# Side-chain swaps in a nanobody against a DUF3572 domain-containing protein

The target is a DUF3572 domain-containing protein from Alphaproteobacteria.

Target sequence: MKAEQAETIALQAIAYIGANEYALNALMSQSGMGPDDLRENLTDPAFLAGIMDFLLADEGNLLAFCEEINCQPELIVSARRALPGAENLWDG

Starting nanobody, numbered sequentially along its chain: DVQLQASGGGSVQAGGSLRLSCVASQNLSRFNVVGWYRQVPGSQRERVALIVGGLIYYAGSVEGRFTISRDNAKNSIYLQMNNLKPEDSAVYYCRAYTTDSYWGQGTQVTVSS

The predicted pose of the binder on its target:
Amino acid sequence: MKAEQAETIALQAIAYIGANEYALNALMSQSGMGPDDLRENLTDPAFLAGIMDFLLADEGNLLAFCEEINCQPELIVSARRALPGAENLWDG
Amino acid sequence: DVQLQASGGGSVQAGGSLRLSCVASQNLSRFNVVGWYRQVPGSQRERVALIVGGLIYYAGSVEGRFTISRDNAKNSIYLQMNNLKPEDSAVYYCRAYTTDSYWGQGTQVTVSS
Repeated sequence: MKAEQAETIALQAIAYIGANEYALNALMSQSGMGPDDLRENLTDPAFLAGIMDFLLADEGNLLAFCEEINCQPELIVSARRALPGAENLWDG
Repeated sequence: DVQLQASGGGSVQAGGSLRLSCVASQNLSRFNVVGWYRQVPGSQRERVALIVGGLIYYAGSVEGRFTISRDNAKNSIYLQMNNLKPEDSAVYYCRAYTTDSYWGQGTQVTVSS
């Protein structure tokens, strides 16, 4: 997956979180981030990678997001790999 | 995939205004991210304005001058451009986000000093 496509998926993830009170509350509880942080950082690839990590760690939100955008969870994993910090996932 | 047709471009003097329109081939309410991009020949395509769910993003160079909106009943996305500057000259593209990266044809905006 190219970085541009991964960023497109991550922006859709931000839209899901911002519109889903359950997902937004979970993000705020775990990280302290709120809607202003989403708005201010949505062009930062490292921030987008963190959003994908949040979804991949929360099965309920991951599956709901995948249903909303009509994709399989494997696409989200592929998108994460195309964003900054993925090499740490490979270094065992 | 969704087809998007941008229109409303043209030539205008600096300080002028234009309103761009973009009509989607599918029900726009299905898309939680929509936006406008622009490209000058030889440069990378840049983000101008996005609606990301309930959040609105503007590039710093256009904030306060441009306003993005959407009308799901008309399957349309708009960009109101005020106080236009020569550096705003570009081909403008609209987008509704899918898992795919499809780019339709854009509309040319030319701002003369």

All structures and binding outcomes here are computed predictions, not assay measurements.

## T98->D + D100->N

Does the T98->D + D100->N design gain or lose affinity for the target? It is predicted to lose affinity, so the starting nanobody remains the parent, the best design so far. Both swaps lie in the binder's CDR3 loop. Position 98 keeps its backbone hydrogen bond to target Q12, and position 100 has no stable contact before or after. The contacts do not explain the loss.

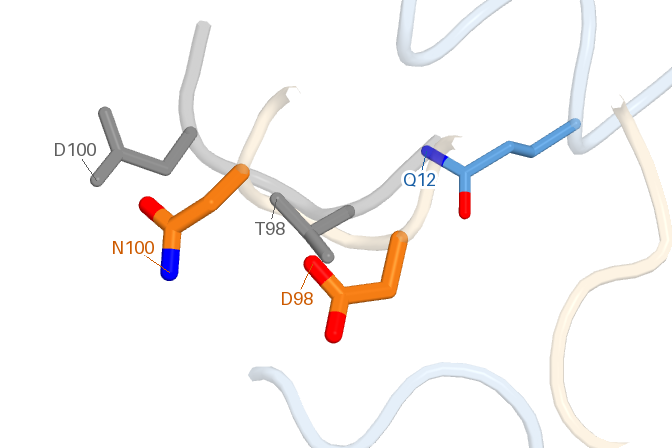
T98->D + D100->N near target Q12, with old side chains gray, new ones orange and target residues blue. Only one of the repeated predictions is pictured each time, with dashes for its possible hydrogen bonds; a bond that most other predictions lack is treated as absent in the text.

## N32->D + T98->V

Does N32->D + T98->V enhance binding? No, predicted binding falls sharply, and the nanobody cannot be placed reliably on the target. In the parent, N32 of CDR1 rests on target A15 and hydrogen-bonds to E68 and the Q12 backbone. An aspartate there might repel E68, but either swap could be responsible.

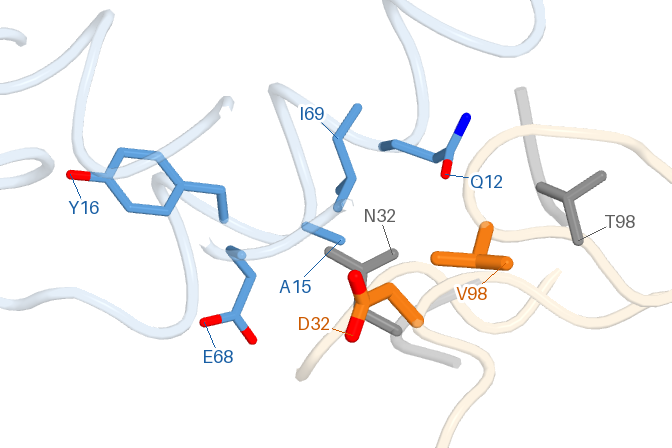
N32->D + T98->V with target Q12, A15 and E68.

## L55->F + T98->D

True or false: with L55->F + T98->D, the nanobody binds less well than the parent? False; it is predicted to bind better, and both swaps carry forward. In CDR2, leucine 55 lies against target L38 and R39, while phenylalanine also reaches I14, G18 and P35. Binder D98 keeps the backbone bond to Q12. Elsewhere, binder V52 picks up target L42, and binder Y97 leaves Q12. The ring's wider coverage of a largely nonpolar patch is a plausible cause, though the swaps arrive together.

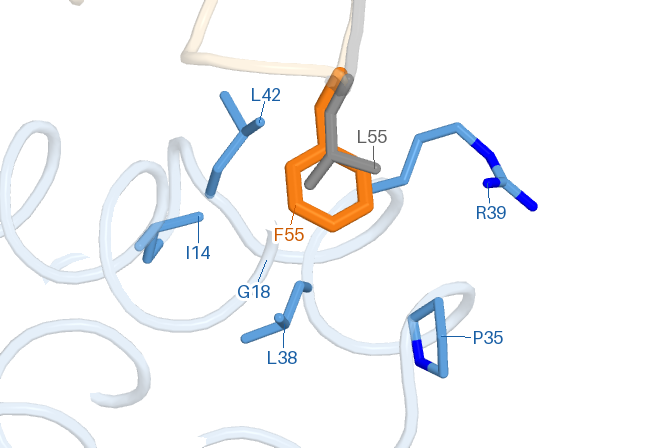
L55->F with target I14, G18, P35, L38 and R39.

## G54->V

Is binding gained or reduced with G54->V? Gained, in the prediction, and this design becomes the parent. Glycine 54 in CDR2 has no lasting contact, whereas valine settles against target G18. A glycine leaves its helix surface exposed, and a compact hydrophobic side chain probably covers that spot well.

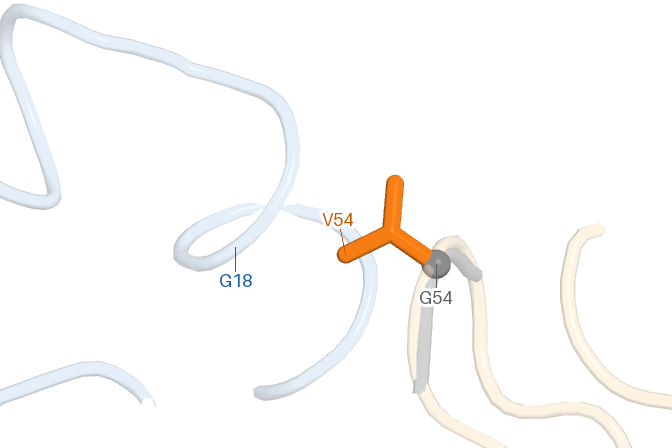
G54->V with target G18.

## G53->Y

Does affinity rise or fall with G53->Y? Predicted affinity falls a long way. The binder's glycine only grazes target A15, while tyrosine presses against A15, G18 and A19. However, hydrogen bonds from binder N32 to target E68 and from binder R95 to target T8 disappear. Binder R47 does gain a salt bridge to E7, and T99 a contact with I69. The bulky ring may shift the nanobody on the helix, showing that extra contact need not mean a better fit.

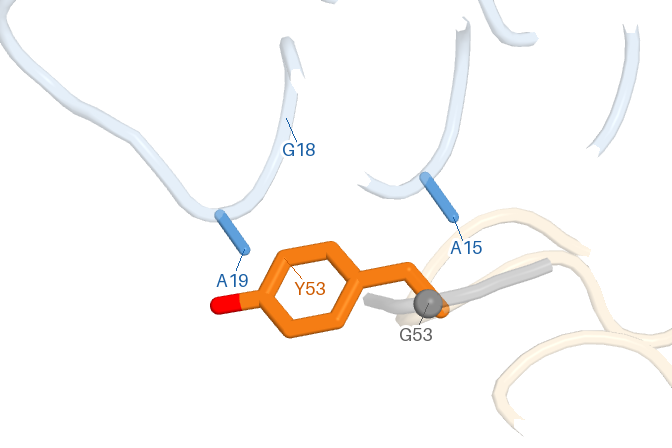
G53->Y with target A15, G18 and A19.

## N32->Y + Y57->F

Does N32->Y + Y57->F strengthen binding? No, modelled binding is much weaker. Tyrosine 32 still hydrogen-bonds to target E68 and now leans on it, but gives up asparagine's packing against Q12 and A15. Binder R95 also loses its bond to T8. In CDR2, phenylalanine 57 covers target L42 and T43 just as tyrosine does. The visible disruption centers on position 32, although neither swap is isolated.

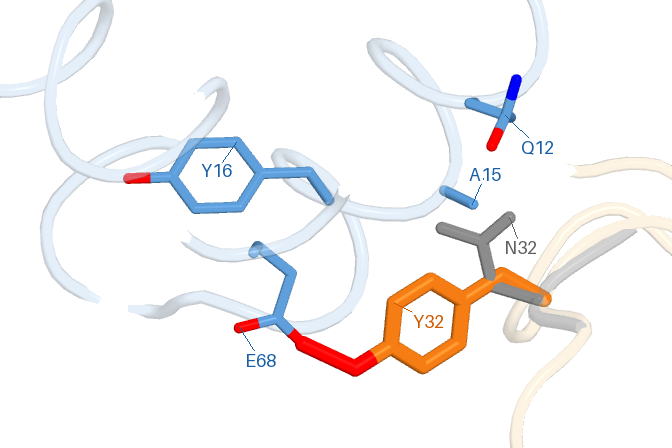
N32->Y with target Q12, A15 and E68.

## Y57->W + Y97->M

True or false: Y57->W + Y97->M weakens the parent's hold on the target? False; predicted binding improves, and both swaps join the parent. Tryptophan 57 stays on target L42 and T43. In CDR3, methionine 97 keeps tyrosine's contact with T8, drops L11, and meets Q12 through a backbone hydrogen bond. Binder R47, in the framework, gains the salt bridge to E7 and T99 gains I69, while N32 lets go of A15 and E68. A flexible methionine may seat the loop better, or the broader ring may cover its patch better; this design cannot separate the two.

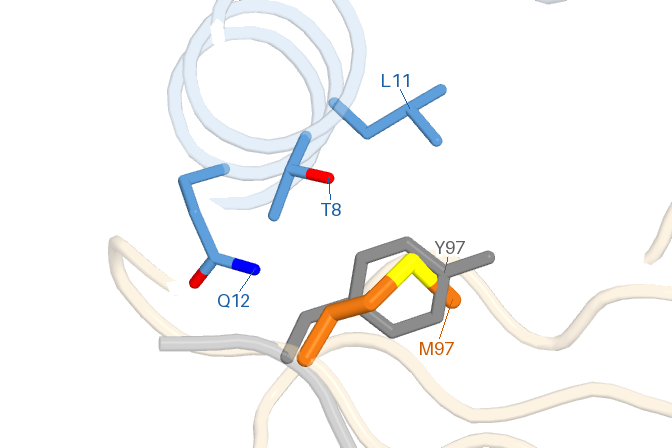
Y97->M with target T8, L11 and Q12.

## V33->I + R95->K

Is binding gained or reduced with V33->I + R95->K? Reduced, according to the prediction. Isoleucine 33 in CDR1 sits on target L11 and Q12, as valine does. Lysine 95 in CDR3 preserves arginine's salt bridge to target E4 but not its hydrogen bond to T8. Farther along, binder T99 loses its backbone bond to Q5 and its contact with L75, suggesting that CDR3 has shifted.

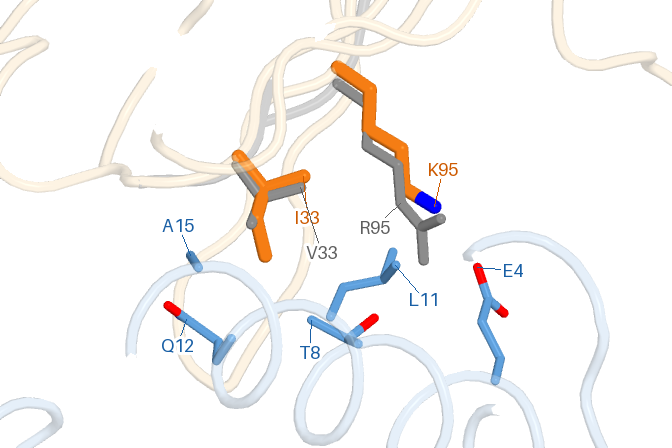
V33->I + R95->K with target E4, T8, L11 and Q12.

## D98->N

Does the D98->N design gain or lose affinity? Neither; predicted affinity is about the same, and the parent stays. Asparagine only brushes target T8 and Q12, without the backbone bond to Q12 that aspartate makes. Neither that bond nor the negative charge seems essential here.

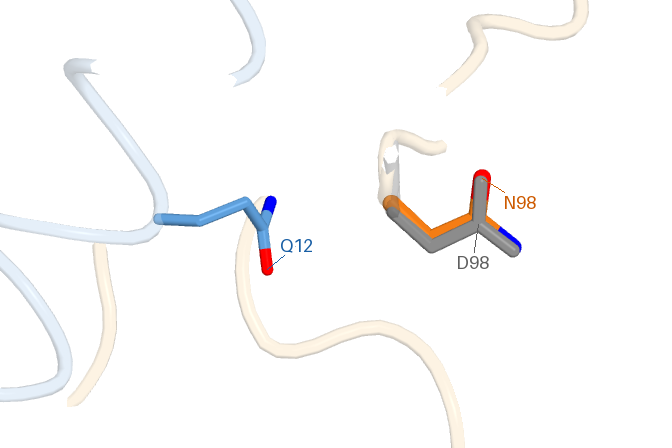
D98->N with target Q12.

## R95->T + D98->T

Does R95->T + D98->T enhance binding? No, computed binding is essentially unaltered, so neither swap is kept. Threonine 98 retains the backbone bond to target Q12, but the short threonine 95 loses both the E4 salt bridge and the T8 hydrogen bond. These polar links may be worth little because water competes for them, or the swaps may offset each other.

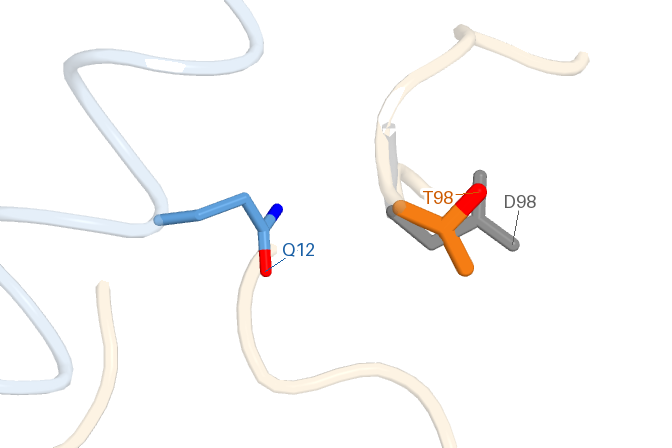
D98->T with target Q12.

## G53->L + F55->W

True or false: with G53->L + F55->W, the nanobody no longer binds as well as the parent? True, it is predicted to bind far less well. Leucine 53 reaches target A15 and A19, and tryptophan 55 covers the same residues as phenylalanine. Around them, binder V33 loses target Q12, V52 loses L11 and V54 loses G18. The combined bulk may pry CDR2 away from the helix.

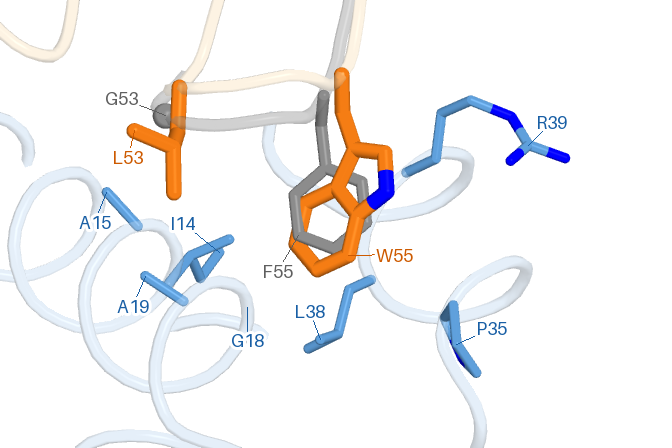
G53->L + F55->W with target I14, A15, G18, A19, P35, L38 and R39.

## F55->W

Is binding gained or reduced with F55->W alone? Reduced in the prediction, though less severely than with the pair. Both rings touch target I14, G18, P35, L38 and R39, so the contacts give no explanation. The larger indole may simply match this patch less closely.

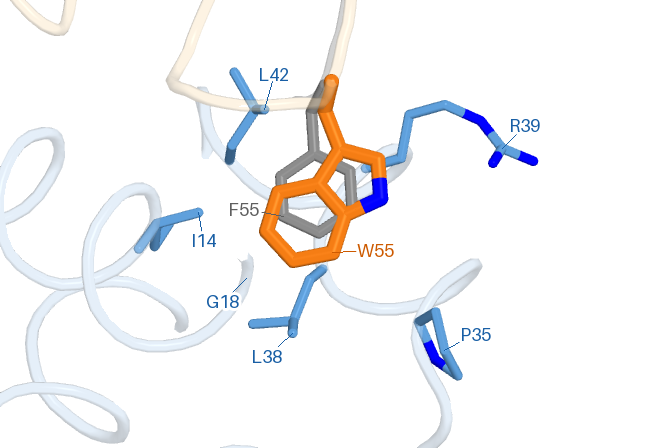
F55->W with target I14, G18, P35, L38 and R39.

## R95->K

Does R95->K by itself raise or lower affinity? Neither; predicted affinity hardly moves, and the parent keeps arginine. Lysine holds the salt bridge to target E4 and loses the bond to T8, while binder D100 gains a hydrogen bond to Q5. This points to V33->I, alone or in combination, as the source of the earlier pair's loss.

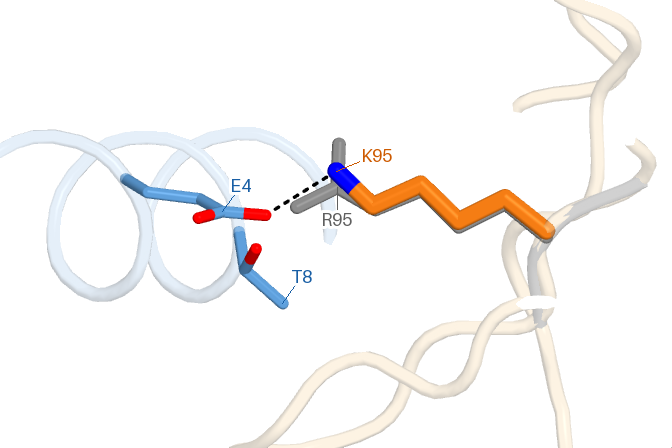
R95->K with target E4 and T8.

## G53->L

Does G53->L alone improve binding? No, modelled binding is about level, and glycine stays. Leucine makes fuller contact with target A15, while binder V33 loses Q12. Position 53 apparently has room for leucine but gains nothing from it. The steep loss with G53->L + F55->W therefore seems to come from the swaps aggravating each other.

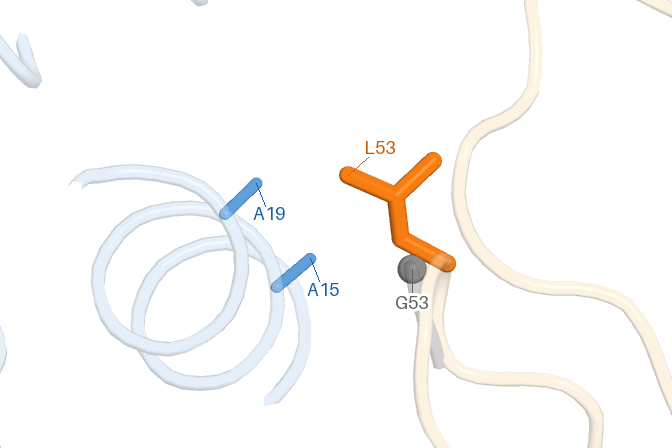
G53->L with target A15 and A19.

## V33->Y + I56->T

True or false: V33->Y + I56->T leaves the nanobody binding less well than the parent? True, predicted binding is far poorer, and no dependable binding orientation emerges. In the parent, V33 fits against target L11 and Q12, whereas I56 in CDR2 only skims R39. Crowding by tyrosine 33 would fit the earlier suspicion about isoleucine, but threonine 56 may contribute too.

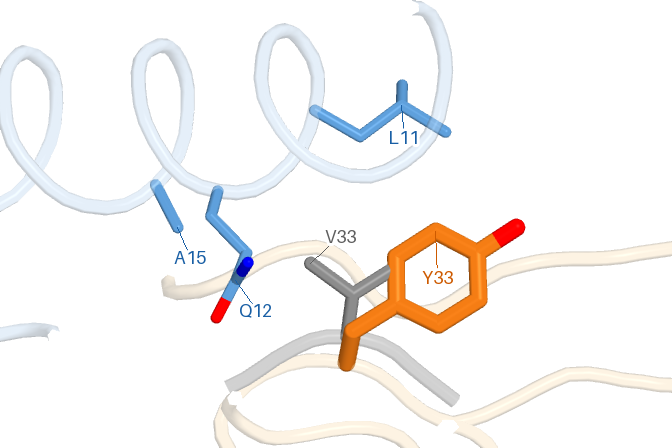
V33->Y with target L11, Q12 and A15.

## V52->A + D98->R

Is binding gained or reduced with V52->A + D98->R? Reduced, as modelled. Valine 52 in CDR2 nestles among target L11, I14, A15 and L42, which the shorter alanine touches faintly at best. Arginine 98 trades the backbone bond to Q12 for glancing contacts, including T8, E68 and I69. Since D98->N drops that bond without a predicted cost, lost hydrophobic packing is the likelier cause, though arginine is not tested alone.

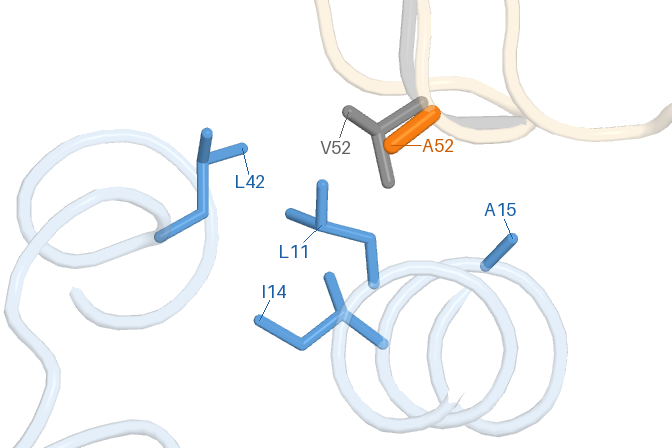
V52->A with target L11, I14, A15 and L42.

## G53->P + S101->P

Does the G53->P + S101->P design gain or lose affinity? It is predicted to lose a great deal. Proline 53 meets target A15 and, in CDR3, proline 101 meets E4, both only grazed before. Binder V54, F55 and W57 add contacts with A19, L42 and R39 respectively, but V33 leaves L11 and Q12, and V52 leaves L11. Proline restricts the backbone, so either swap may reshape a loop and tilt the nanobody.

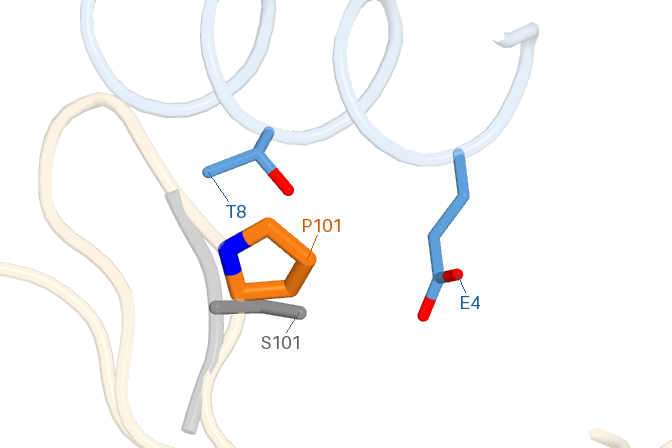
S101->P with target E4 and T8.

## M97->Y + T99->I

Does M97->Y + T99->I enhance binding? No, it reduces predicted binding. Tyrosine 97 stays on target T8 but lacks the backbone bond to Q12. Isoleucine 99 keeps its backbone bond to Q5 and its contact with L75, exchanging I69 for C71. Binder R95 loses its bond to T8, while N32 regains its bond to E68. The result is consistent with methionine suiting position 97, but isoleucine could equally be the cause.

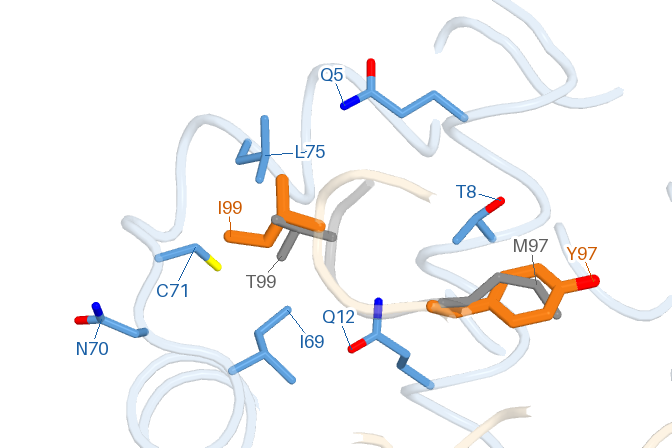
M97->Y + T99->I with target Q5, T8, Q12, I69, C71 and L75.

## The resulting nanobody

The best design overall carries G54->V + L55->F + Y57->W + Y97->M + T98->D. It is predicted to bind far better than the starting nanobody, and its interface is modelled with confidence.

Final sequence: DVQLQASGGGSVQAGGSLRLSCVASQNLSRFNVVGWYRQVPGSQRERVALIVGVFIWYAGSVEGRFTISRDNAKNSIYLQMNNLKPEDSAVYYCRAMDTDSYWGQGTQVTVSS

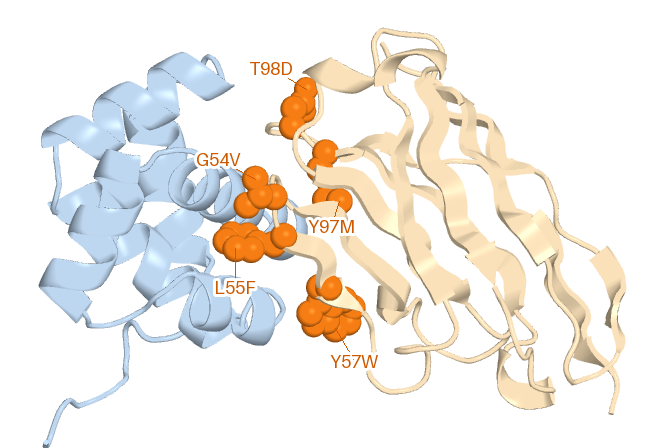
The whole final complex, with the target pale blue, the binder pale orange and side chains that differ from the start as orange spheres.

## What this target wants from a binder

The predictions favor a closely fitted hydrophobic CDR2. Binder V52 fills the space among target L11, I14, A15 and L42, and V54 covers G18, the only gain traced to a single swap. F55 spans I14, G18, P35, L38 and R39, where phenylalanine is preferred to tryptophan. An aromatic ring at 57, tryptophan in the best design, lies over L42 and T43.

Along the target's first helix, the predictions favor a compact valine at binder position 33 against L11 and Q12. In CDR3 they lean toward flexible M97, which rests on T8 and bonds to Q12 through its backbone, and small T99, which meets Q5, I69 and L75. Binder R47 and R95 pair with target E7 and E4, although position 95 appears tolerant, as does 98 among small polar residues.

They disfavor tyrosine at 53, and leucine there alongside tryptophan at 55. On the weaker evidence of paired swaps, also avoid enlarging 33, shrinking 52, placing aspartate or tyrosine at 32, and putting prolines at 53 and 101. Added bulk tends to do poorly in these predictions when neighboring residues lose their hold on the helix.